Client: The target is B9 domain-containing protein 2 from Crustacea.

Target sequence: MAEVHVIGQVTGGEGFTDASIFCKWSLQLGGGWRVVEGLSEGQTQADKSQSGEKVTWSHPIDLHLSTRGIQGWPRLLIQVYRQDDFGRIDLCGYGVLHIPSRPGHHTVTCPTWRPTGTLTEELRRAFLGGGPQLLSAEFMHSALERYRLHTVPSGVVHLELGILLRNFEKHGIMY

Starting minibinder: SDYSESVEEFFEMIVKLFEDPGYKEETNKLILDFFKEKGEDATDDDLFEFMFENFFGMYMELLQ

This is the structural model for those sequences.
């Protein structure tokens, strides 16, 4: 079994709204991967930017993973939320970050985006009439191609990630 | 860094799941079940959060 240690933090965010901002993250792994130790998901505390530019979370990540191979390499799913002065929570952005595969320290920036369209209404209309029905791949492809034009960039999430690899030489990986 | 790569991976994930004979029925069922639970109150934020949380695991299996 090859092993990966991921030790670092979700450092903070930049370019979001001037409300209180927090981040949820989750680890996504291929079928040959396993979490040996550590939390595979988390949520930062909220932080309100004093200047409207940056928030700081310093949220720790400490993971020990094992795998049979390199397929399905770990990703972090990033979801950023804001809480307004009335306590309402809205999603600010989504991101997908590939965990660095090289050993050592990495300063990583995860760009985020959010939807601005009406995909939910399009899909709901497709299910009118009740009961289960299968949407065709062609319908979904067409709807999603249009929907790509209705995404906008949001802020970025900054991470610091230390990567340690063990026993990867058995899988033909040298570092 | 360009956010378009993250958007493209997300949408490729969905397309591949709807195209793959081994996953397309489950993917459809998950979307149908989402609408049965959320009803008319569902928003795009609800849908995208649902897809983020439920589809990436299947996508990672498909990549094997």
């Amino acid at each position: 079994m090859a092993e990966v240690h991921v030790i670092g933090q979700v450092t903070g965010g930049e370019g979001f709204t001037d409300a209180s901002i927090f981040c949820k993250w989750s680890l996504q792994l291929g079928g040959g991967w396993r979490v040996v130790e550590g939390l595979s998901e988390g949520q930062t505390q909220a932080d309100k930017s004093q200047s409207g530019e940056k928030v700081t979370w310093s949220h720790p990540i400490d993971l020990h993973l094992s795998t049979r191979g390199i397929q399905g390499w770990p990703r972090l799913l990033i979801q950023v939320y804001r809480q307004d002065d009335f306590g309402r929570i809205d999603l600010c952005g989504y991101g997908v970050l590939h965990i660095p595969s090289r050993p050592g320290h990495h300063t990583v920036t995860c760009p985020t985006w959010r939807p601005t369209g009406t995909l939910t209404e399009e899909l709901r209309r497709a299910f009118l009439g009740g009961g289960p029905q299968l949407l065709s791949a062609e319908f979904m492809h067409s709807a999603l191609e249009r929907y790509r034009l209705h995404t906008v960039p949001s802020g970025v999430v900054h991470l610091e990630l230390g990567i340690l690899l063990r026993n990867f030489e058995k899988h033909g990986i040298m570092y | 860094s360009d956010y378009s790569e993250s958007v493209e991976e997300f949408f490729e994930m969905i397309v591949k799941l709807f195209e793959d004979p081994g996953y397309k029925e489950e993917t459809n069922k998950l979307i149908l079940d989402f609408f049965k639970e959320k009803g008319e109150d569902a928003t795009d934020d609800d849908l995208f959060e649902f897809m983020f949380e439920n589809f990436f695991g299947m996508y990672m299996e498909l990549l094997q």

Consultant: Every structure and binding effect here is computed rather than measured.

Client: The first candidate swaps the binder's F18, in helix 1 against target L135, A137 and M140. Does F18Y enhance predicted binding?

Consultant: No, it is essentially unaltered. Y18 keeps the same partners, and binder N28 now reaches target F127. The patch seems to accept either aromatic ring without rewarding the hydroxyl. The starting design remains the template for further swaps.

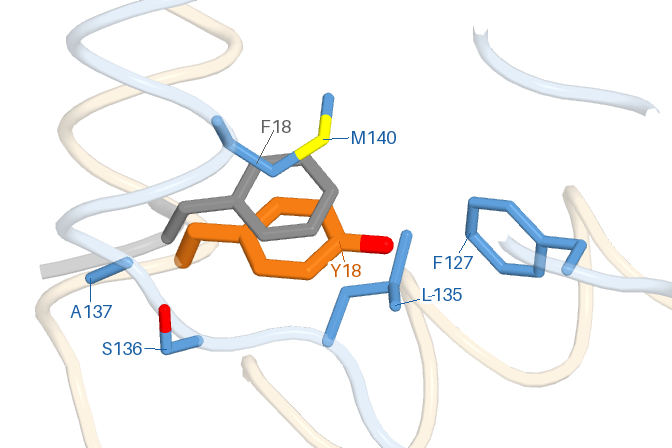
F18Y beside target L135, A137 and M140, with the old side chain gray, the new one orange and target residues blue. The close-ups each come from a single predicted structure, whose polar contacts are dashed; some don't hold up in repeat predictions, and the text doesn't count them.

Client: In D2Y+L47T, loop residue D2 grazes target P111, and L47 in helix 3 rests on target L119 and T120. What is the predicted consequence?

Consultant: Decline. No reliable bound arrangement emerges. Small, polar threonine may cover L119 poorly, though D2Y could also be responsible.

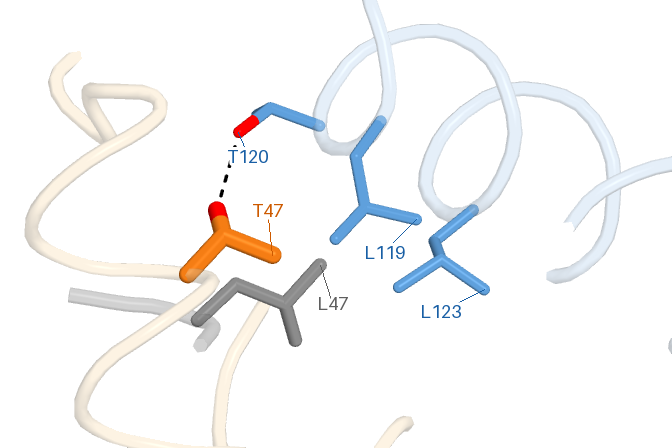
L47T beside target L119, T120 and L123.

Client: Next is S6E+I14R+F48M. S6 hydrogen-bonds to target W113 and the V96 backbone, I14 touches target L144, and F48 sits among target Y94, W113, P115, L119 and Y147. Is the predicted effect on affinity positive, negative or null?

Consultant: Negative, most likely, and the binder's placement becomes uncertain. Two charges arrive at largely nonpolar sites while an aromatic ring leaves its pocket. Any of these could hurt.

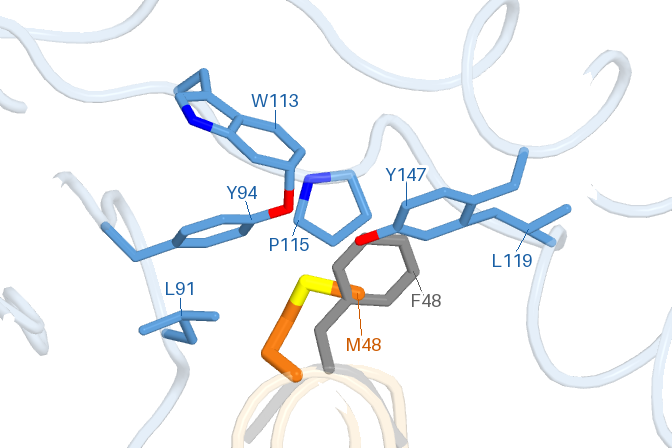
F48M among target Y94, W113, P115, L119 and Y147.

Client: V7 lies against target W113, and I31 in helix 2 against target F127. Does predicted binding rise after V7A+I31V?

Consultant: No, it stays about flat. Both smaller side chains still reach their aromatic partners, so the trimmed carbons apparently matter little. The template stands.

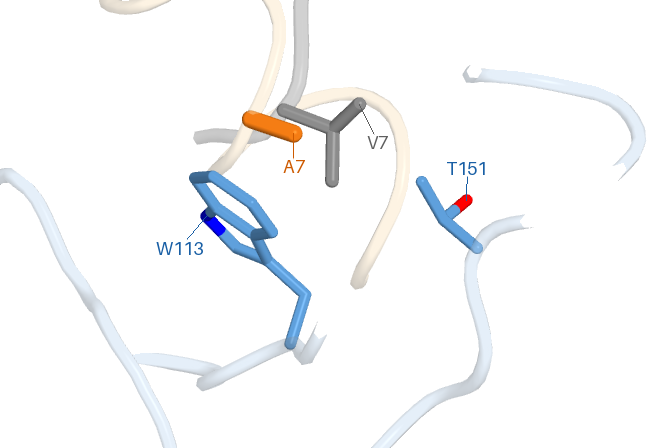
V7A beside target W113 and T151.

Client: Consider V15I+D44E+L63E. V15 touches target H141, and L63 brushes target Q71 and R75. D44, starting helix 3, rests on target P115 and T118 and hydrogen-bonds to the T118–T120 backbone and to T120 and Y147. Is this a predicted upgrade?

Consultant: Yes, an upgrade, and it becomes the template. I15 additionally reaches target L144. E44 keeps the side-chain hydrogen bonds while extending onto L119 and Y147, and E63 forms a salt bridge with R75. Longer reach and matched charge plausibly help, but the credit cannot be divided.

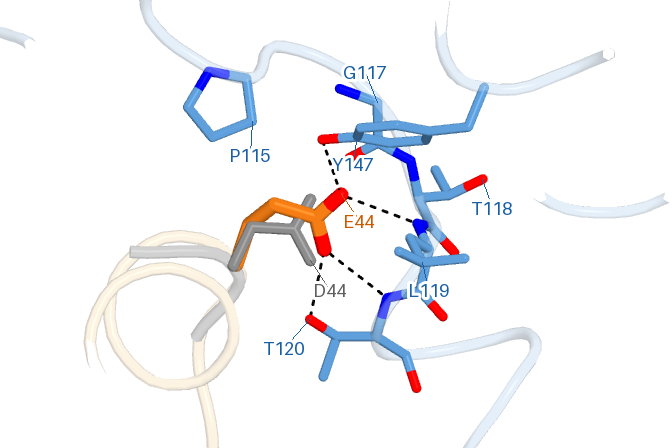
D44E beside target P115, T118, L119, T120 and Y147.

Client: S6T+I15T+E44R alters S6's link to target V96 and W113, I15's contact with target H141 and L144, and E44's network around target T118–T120. Does it enhance predicted binding?

Consultant: No, it reduces binding sharply, leaving no dependable model of the complex. I suspect E44R: backbone NH groups suit a carboxylate, whereas arginine is itself a hydrogen-bond donor. The threonines may contribute too.

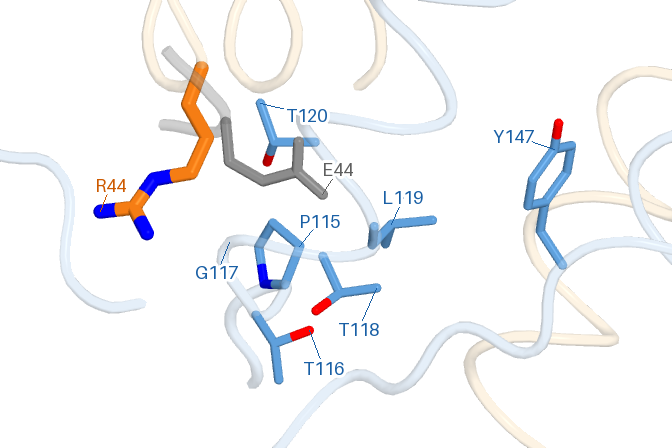
E44R beside target T118, L119, T120 and Y147.

Client: What about F48I alone, replacing the ring surrounded by target Y94, W113, P115, L119 and Y147? What is your prediction?

Consultant: Decline. It is steep, and the binder has no convincing placement. Because this swap is isolated, it shows that being hydrophobic is not enough here. The pocket probably needs a broad, flat ring, which branched isoleucine cannot supply.

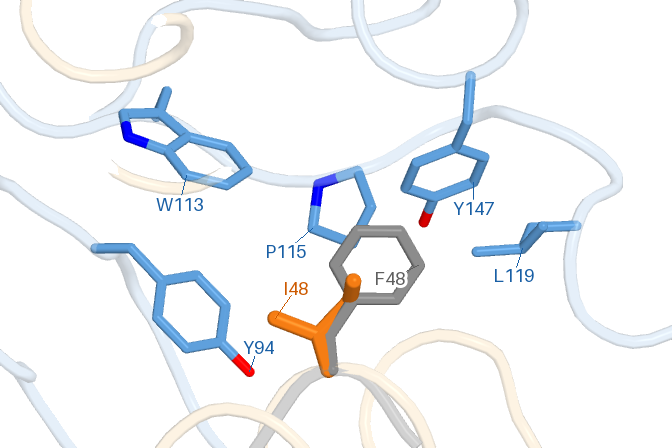
F48I among target Y94, W113, P115, L119 and Y147.

Client: In D2L+E63Y, D2 is just within reach of target P111, while E63 pairs with target R75. How do you rate it for predicted affinity?

Consultant: Strongly negative, most likely, with no trustworthy bound structure. Tyrosine cannot form the salt bridge, but the starting design manages without one, so that explanation is incomplete. Tyrosine's bulk or the removal of D2 may also matter.

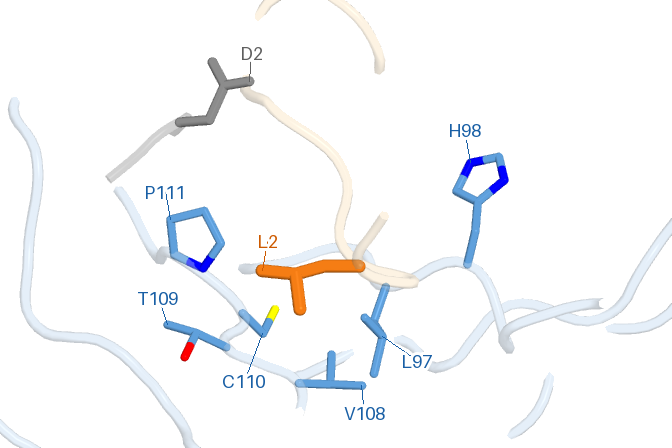
D2L, laid onto the template's pose, near target H98, C110 and P111.

Client: I31 touches target F127, and E49 in helix 3 hydrogen-bonds to target Y81 and, through its own backbone, Y94. Does predicted binding rise after I31L+E49Q?

Consultant: Yes, it rises, and both swaps enter the template. L31 and Q49 keep the same partners, while binder F35 gains target L128. Leucine may settle helix 2 better, and the Y81 bond apparently needs no charge. The contacts don't reveal which swap helps.

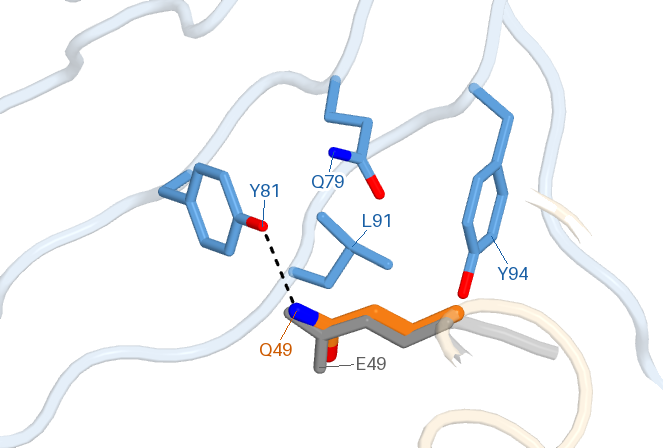
E49Q beside target Q79, Y81 and Y94.

Client: The binder's C-terminal Q64 makes only glancing contact with target Q71 in this template. Is Q64S a predicted upgrade?

Consultant: Yes, an upgrade, and it is carried forward. S64 nestles against target G30 and hydrogen-bonds to the G31 backbone. A glycine-rich loop leaves its backbone accessible, which probably suits a short polar residue that can approach closely.

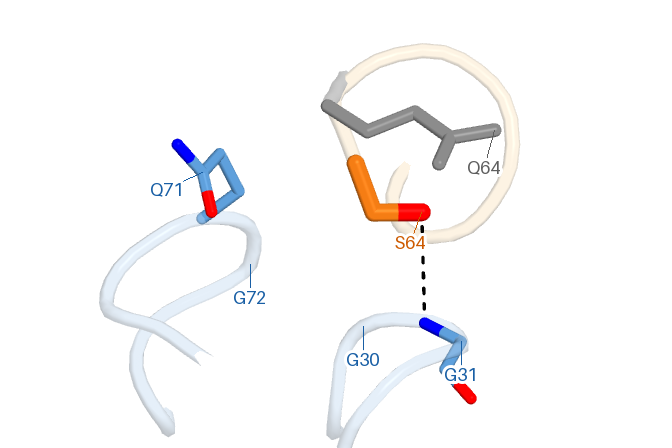
Q64S beside target G30, G31 and Q71.

Client: L32 in helix 2 leans on target F127. Does L32F enhance predicted binding?

Consultant: No, binding is much the same, so L32 stays. F32 keeps F127 and adds target Q133, but binder E44 and F48 both lose contact with target Y147. The gain and losses may cancel.

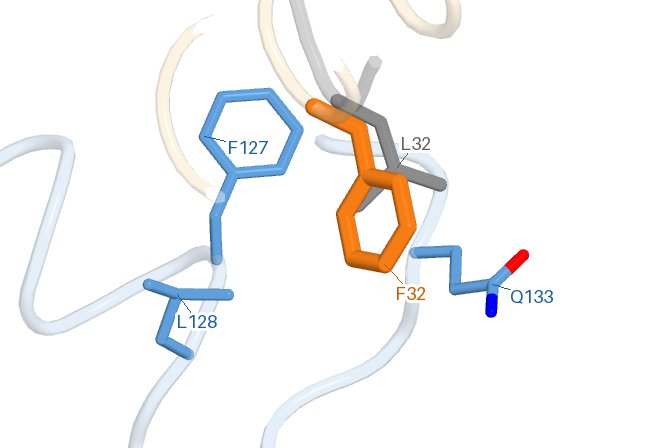
L32F beside target F127, L128 and Q133.

Client: Take E8P+E44Y. E8 in helix 1 forms a salt bridge with target R148, and E44 holds target T118–T120 and Y147. What is predicted?

Consultant: Decline. The drop is large, and no credible complex results. Proline removes the charge pair and tends to disrupt helices, while tyrosine is a bulky, neutral substitute for a backbone-binding carboxylate. Either could suffice.

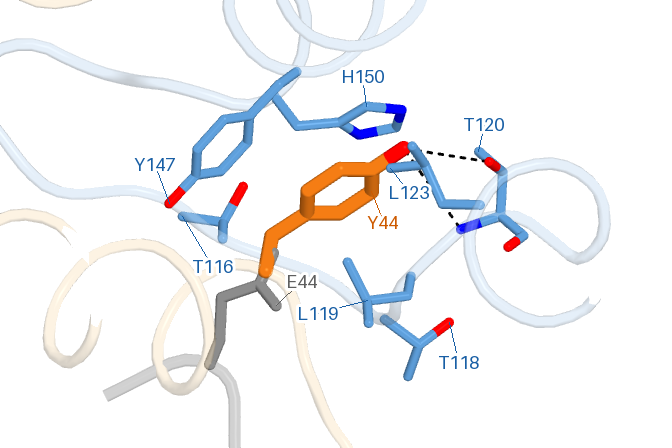
E44Y beside target T118, L119, T120 and Y147.

Client: E61, late in helix 3, only skims target G31. Do you predict E61R to be positive, negative or null for affinity?

Consultant: Null, most likely. R61 finds no lasting partner on the target. The position probably faces solvent, where reversing a charge costs little. The template keeps E61.

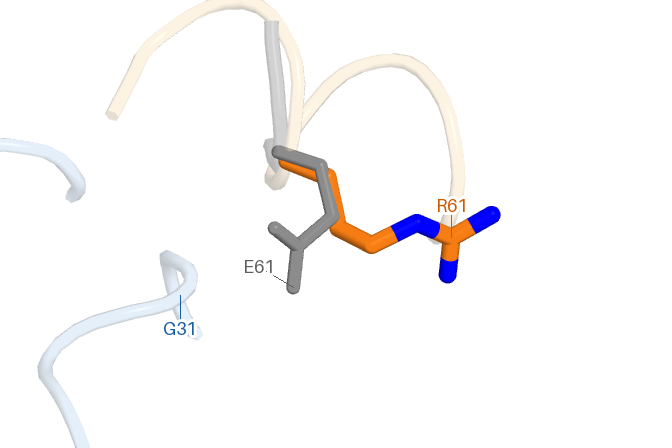
E61R near target G31.

Client: E9 pairs with target R75 and hydrogen-bonds to target H98, while M51 in helix 3 scarcely meets target L119. Does predicted binding rise after E9K+M51R?

Consultant: No, it falls a long way, and the binding mode is unresolved. Lysine may be repelled by R75, and arginine may bring charge into a greasy region or disturb the binder's core. The two effects cannot be separated.

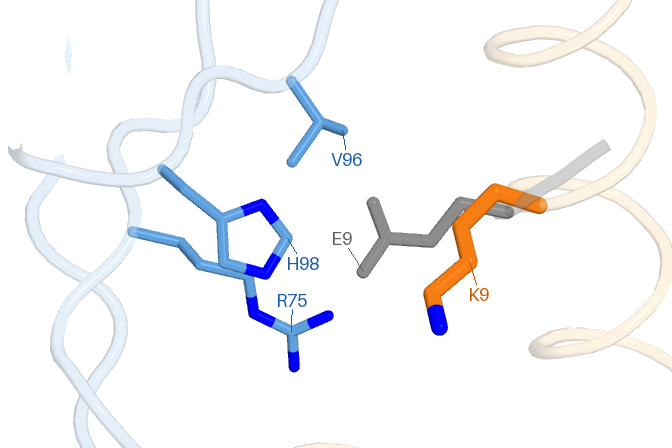
E9K near target R75, V96 and H98.

Client: E8Q+G57L changes the salt-bridge partner of target R148 and a helix 3 glycine that grazes target Q28. Is it a predicted upgrade?

Consultant: No, a major downgrade. Q8 hardly reaches R148, and L57 makes no stable target contact. Binder M60 loses target G72 and R75, and F35 loses target L128, although binder N28 and G39 gain contacts with target L135 and R124, respectively. The missing charge pair, a shift caused by leucine's bulk, or both could explain it.

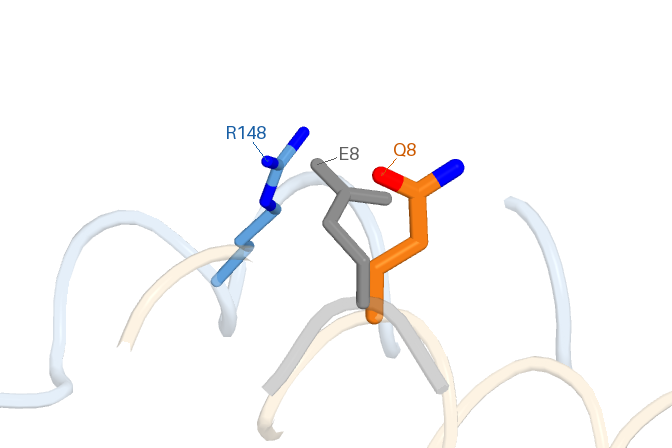
E8Q beside target R148.

Client: In S6Q+L32K+F48V, S6 bonds to target V96 and W113, L32 covers target F127, and F48 fills the pocket by target Y94 and W113. Does this enhance predicted binding?

Consultant: No, it reduces binding greatly, with no clear placement for the binder. Valine is even smaller than isoleucine, so F48V is the leading suspect. Lysine beside F127 may add to the cost, and S6Q cannot be judged from this mixture.

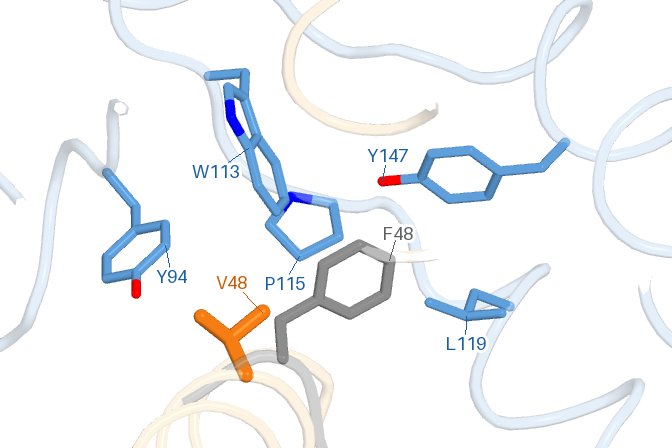
F48V among target Y94, W113, P115, L119 and Y147.

Client: S6Q+D45N changes that same serine by target V96 and W113, along with D45, which touches target L91 from helix 3. What is the predicted consequence?

Consultant: Improvement. This becomes the template. Q6 lies along target G95, V96 and P111, hydrogen-bonding to the V96 and P111 backbones, and N45's backbone bonds to target Y94. Glutamine's longer amide seems suited to bridging these strands, though removing the charge at 45 may help too. S6Q alone is therefore unlikely to explain the previous candidate's drop.

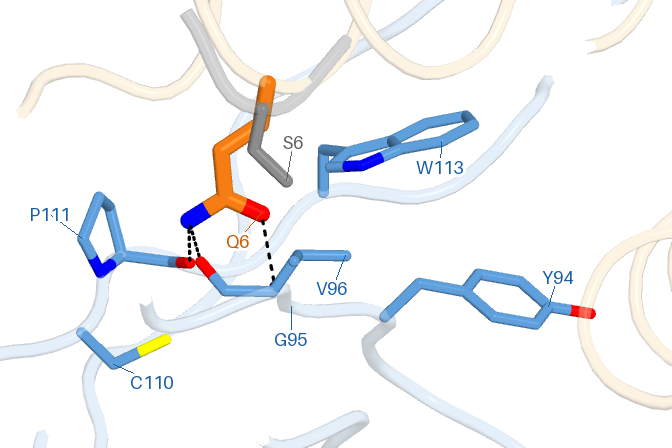
S6Q beside target G95, V96, P111 and W113.

Client: Now F10M+A42L+F52L. F10 rests on target W113, loop residue A42 brushes target T120, and F52 covers target L77, Q79, Y94 and V96. How do you rate its predicted affinity effect?

Consultant: Heavily negative, most likely, and no well-defined complex is predicted. Losing both rings probably leaves the target's strand surface poorly covered, though leucine might also crowd the binder's loop.

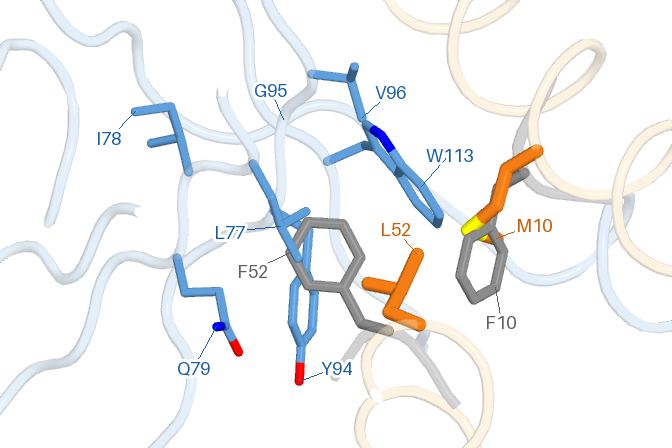
F52L and F10M beside target L77, Q79, Y94, V96 and W113.

Client: In Y3Q+E8L+E44H, Y3 spans target W113 and T151–P153, E8 pairs with target R148, and E44 grips target T118–T120 and Y147. Does predicted binding rise?

Consultant: No, it falls steeply. Q3 retains only W113 and P153, and L8 loses the salt bridge. H44 shifts toward target T116 and G117, keeping a hydrogen bond to T120 but losing those to the T118–T120 backbone and Y147. Binder F35, T43 and L47 also lose contacts with target L119 or T120. Several anchors seem to loosen together.

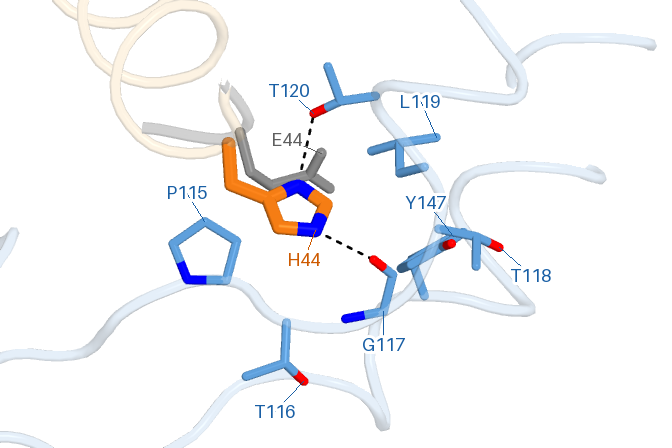
E44H beside target T116, G117, T118 and T120.

Client: Which design comes out best overall?

Consultant: The template carrying S6Q+V15I+I31L+D44E+D45N+E49Q+L63E+Q64S. It is predicted to bind far better than the start, with a confidently modelled interface.

Final sequence: SDYSEQVEEFFEMIIKLFEDPGYKEETNKLLLDFFKEKGEDATENDLFQFMFENFFGMYMELES

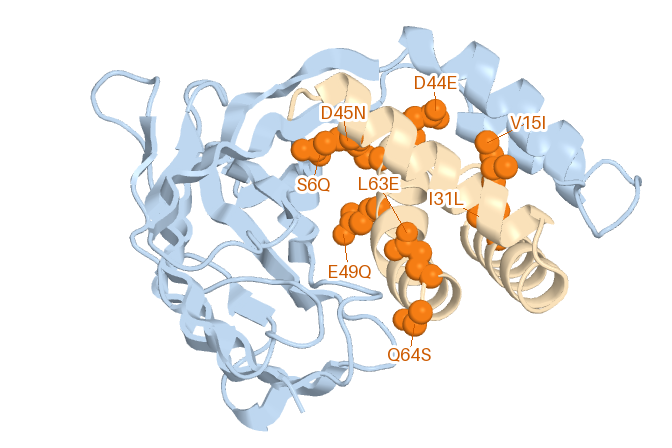
The whole final complex, with the target pale blue, the binder pale orange and side chains that differ from the start as orange spheres.

Client: What does this target want from a binder?

Consultant: The predictions favor an aromatic center, most clearly binder F48 in the pocket around target Y94 and W113. Binder Y3, F10 and F52 appear to support it, though they are only replaced in combinations. Hydrophobic residues at binder positions 15, 18, 31, 32 and 47 cover the target's helices, with some freedom of size at 18, 31 and 32.

Around that center, they favor acids at binder 44 for the target's T118–T120 backbone, at 8 for target R148, and at 9 and 63 near target R75. Amides at binder 6, 45 and 49 appear in improved candidates, also without being isolated, while serine at 64 helps by itself beside the target's glycine loop.

They argue against smaller aliphatic residues at 48 and, less conclusively, against replacing those acids, putting charge on hydrophobic contacts, introducing proline into helix 1 or adding bulk at 57.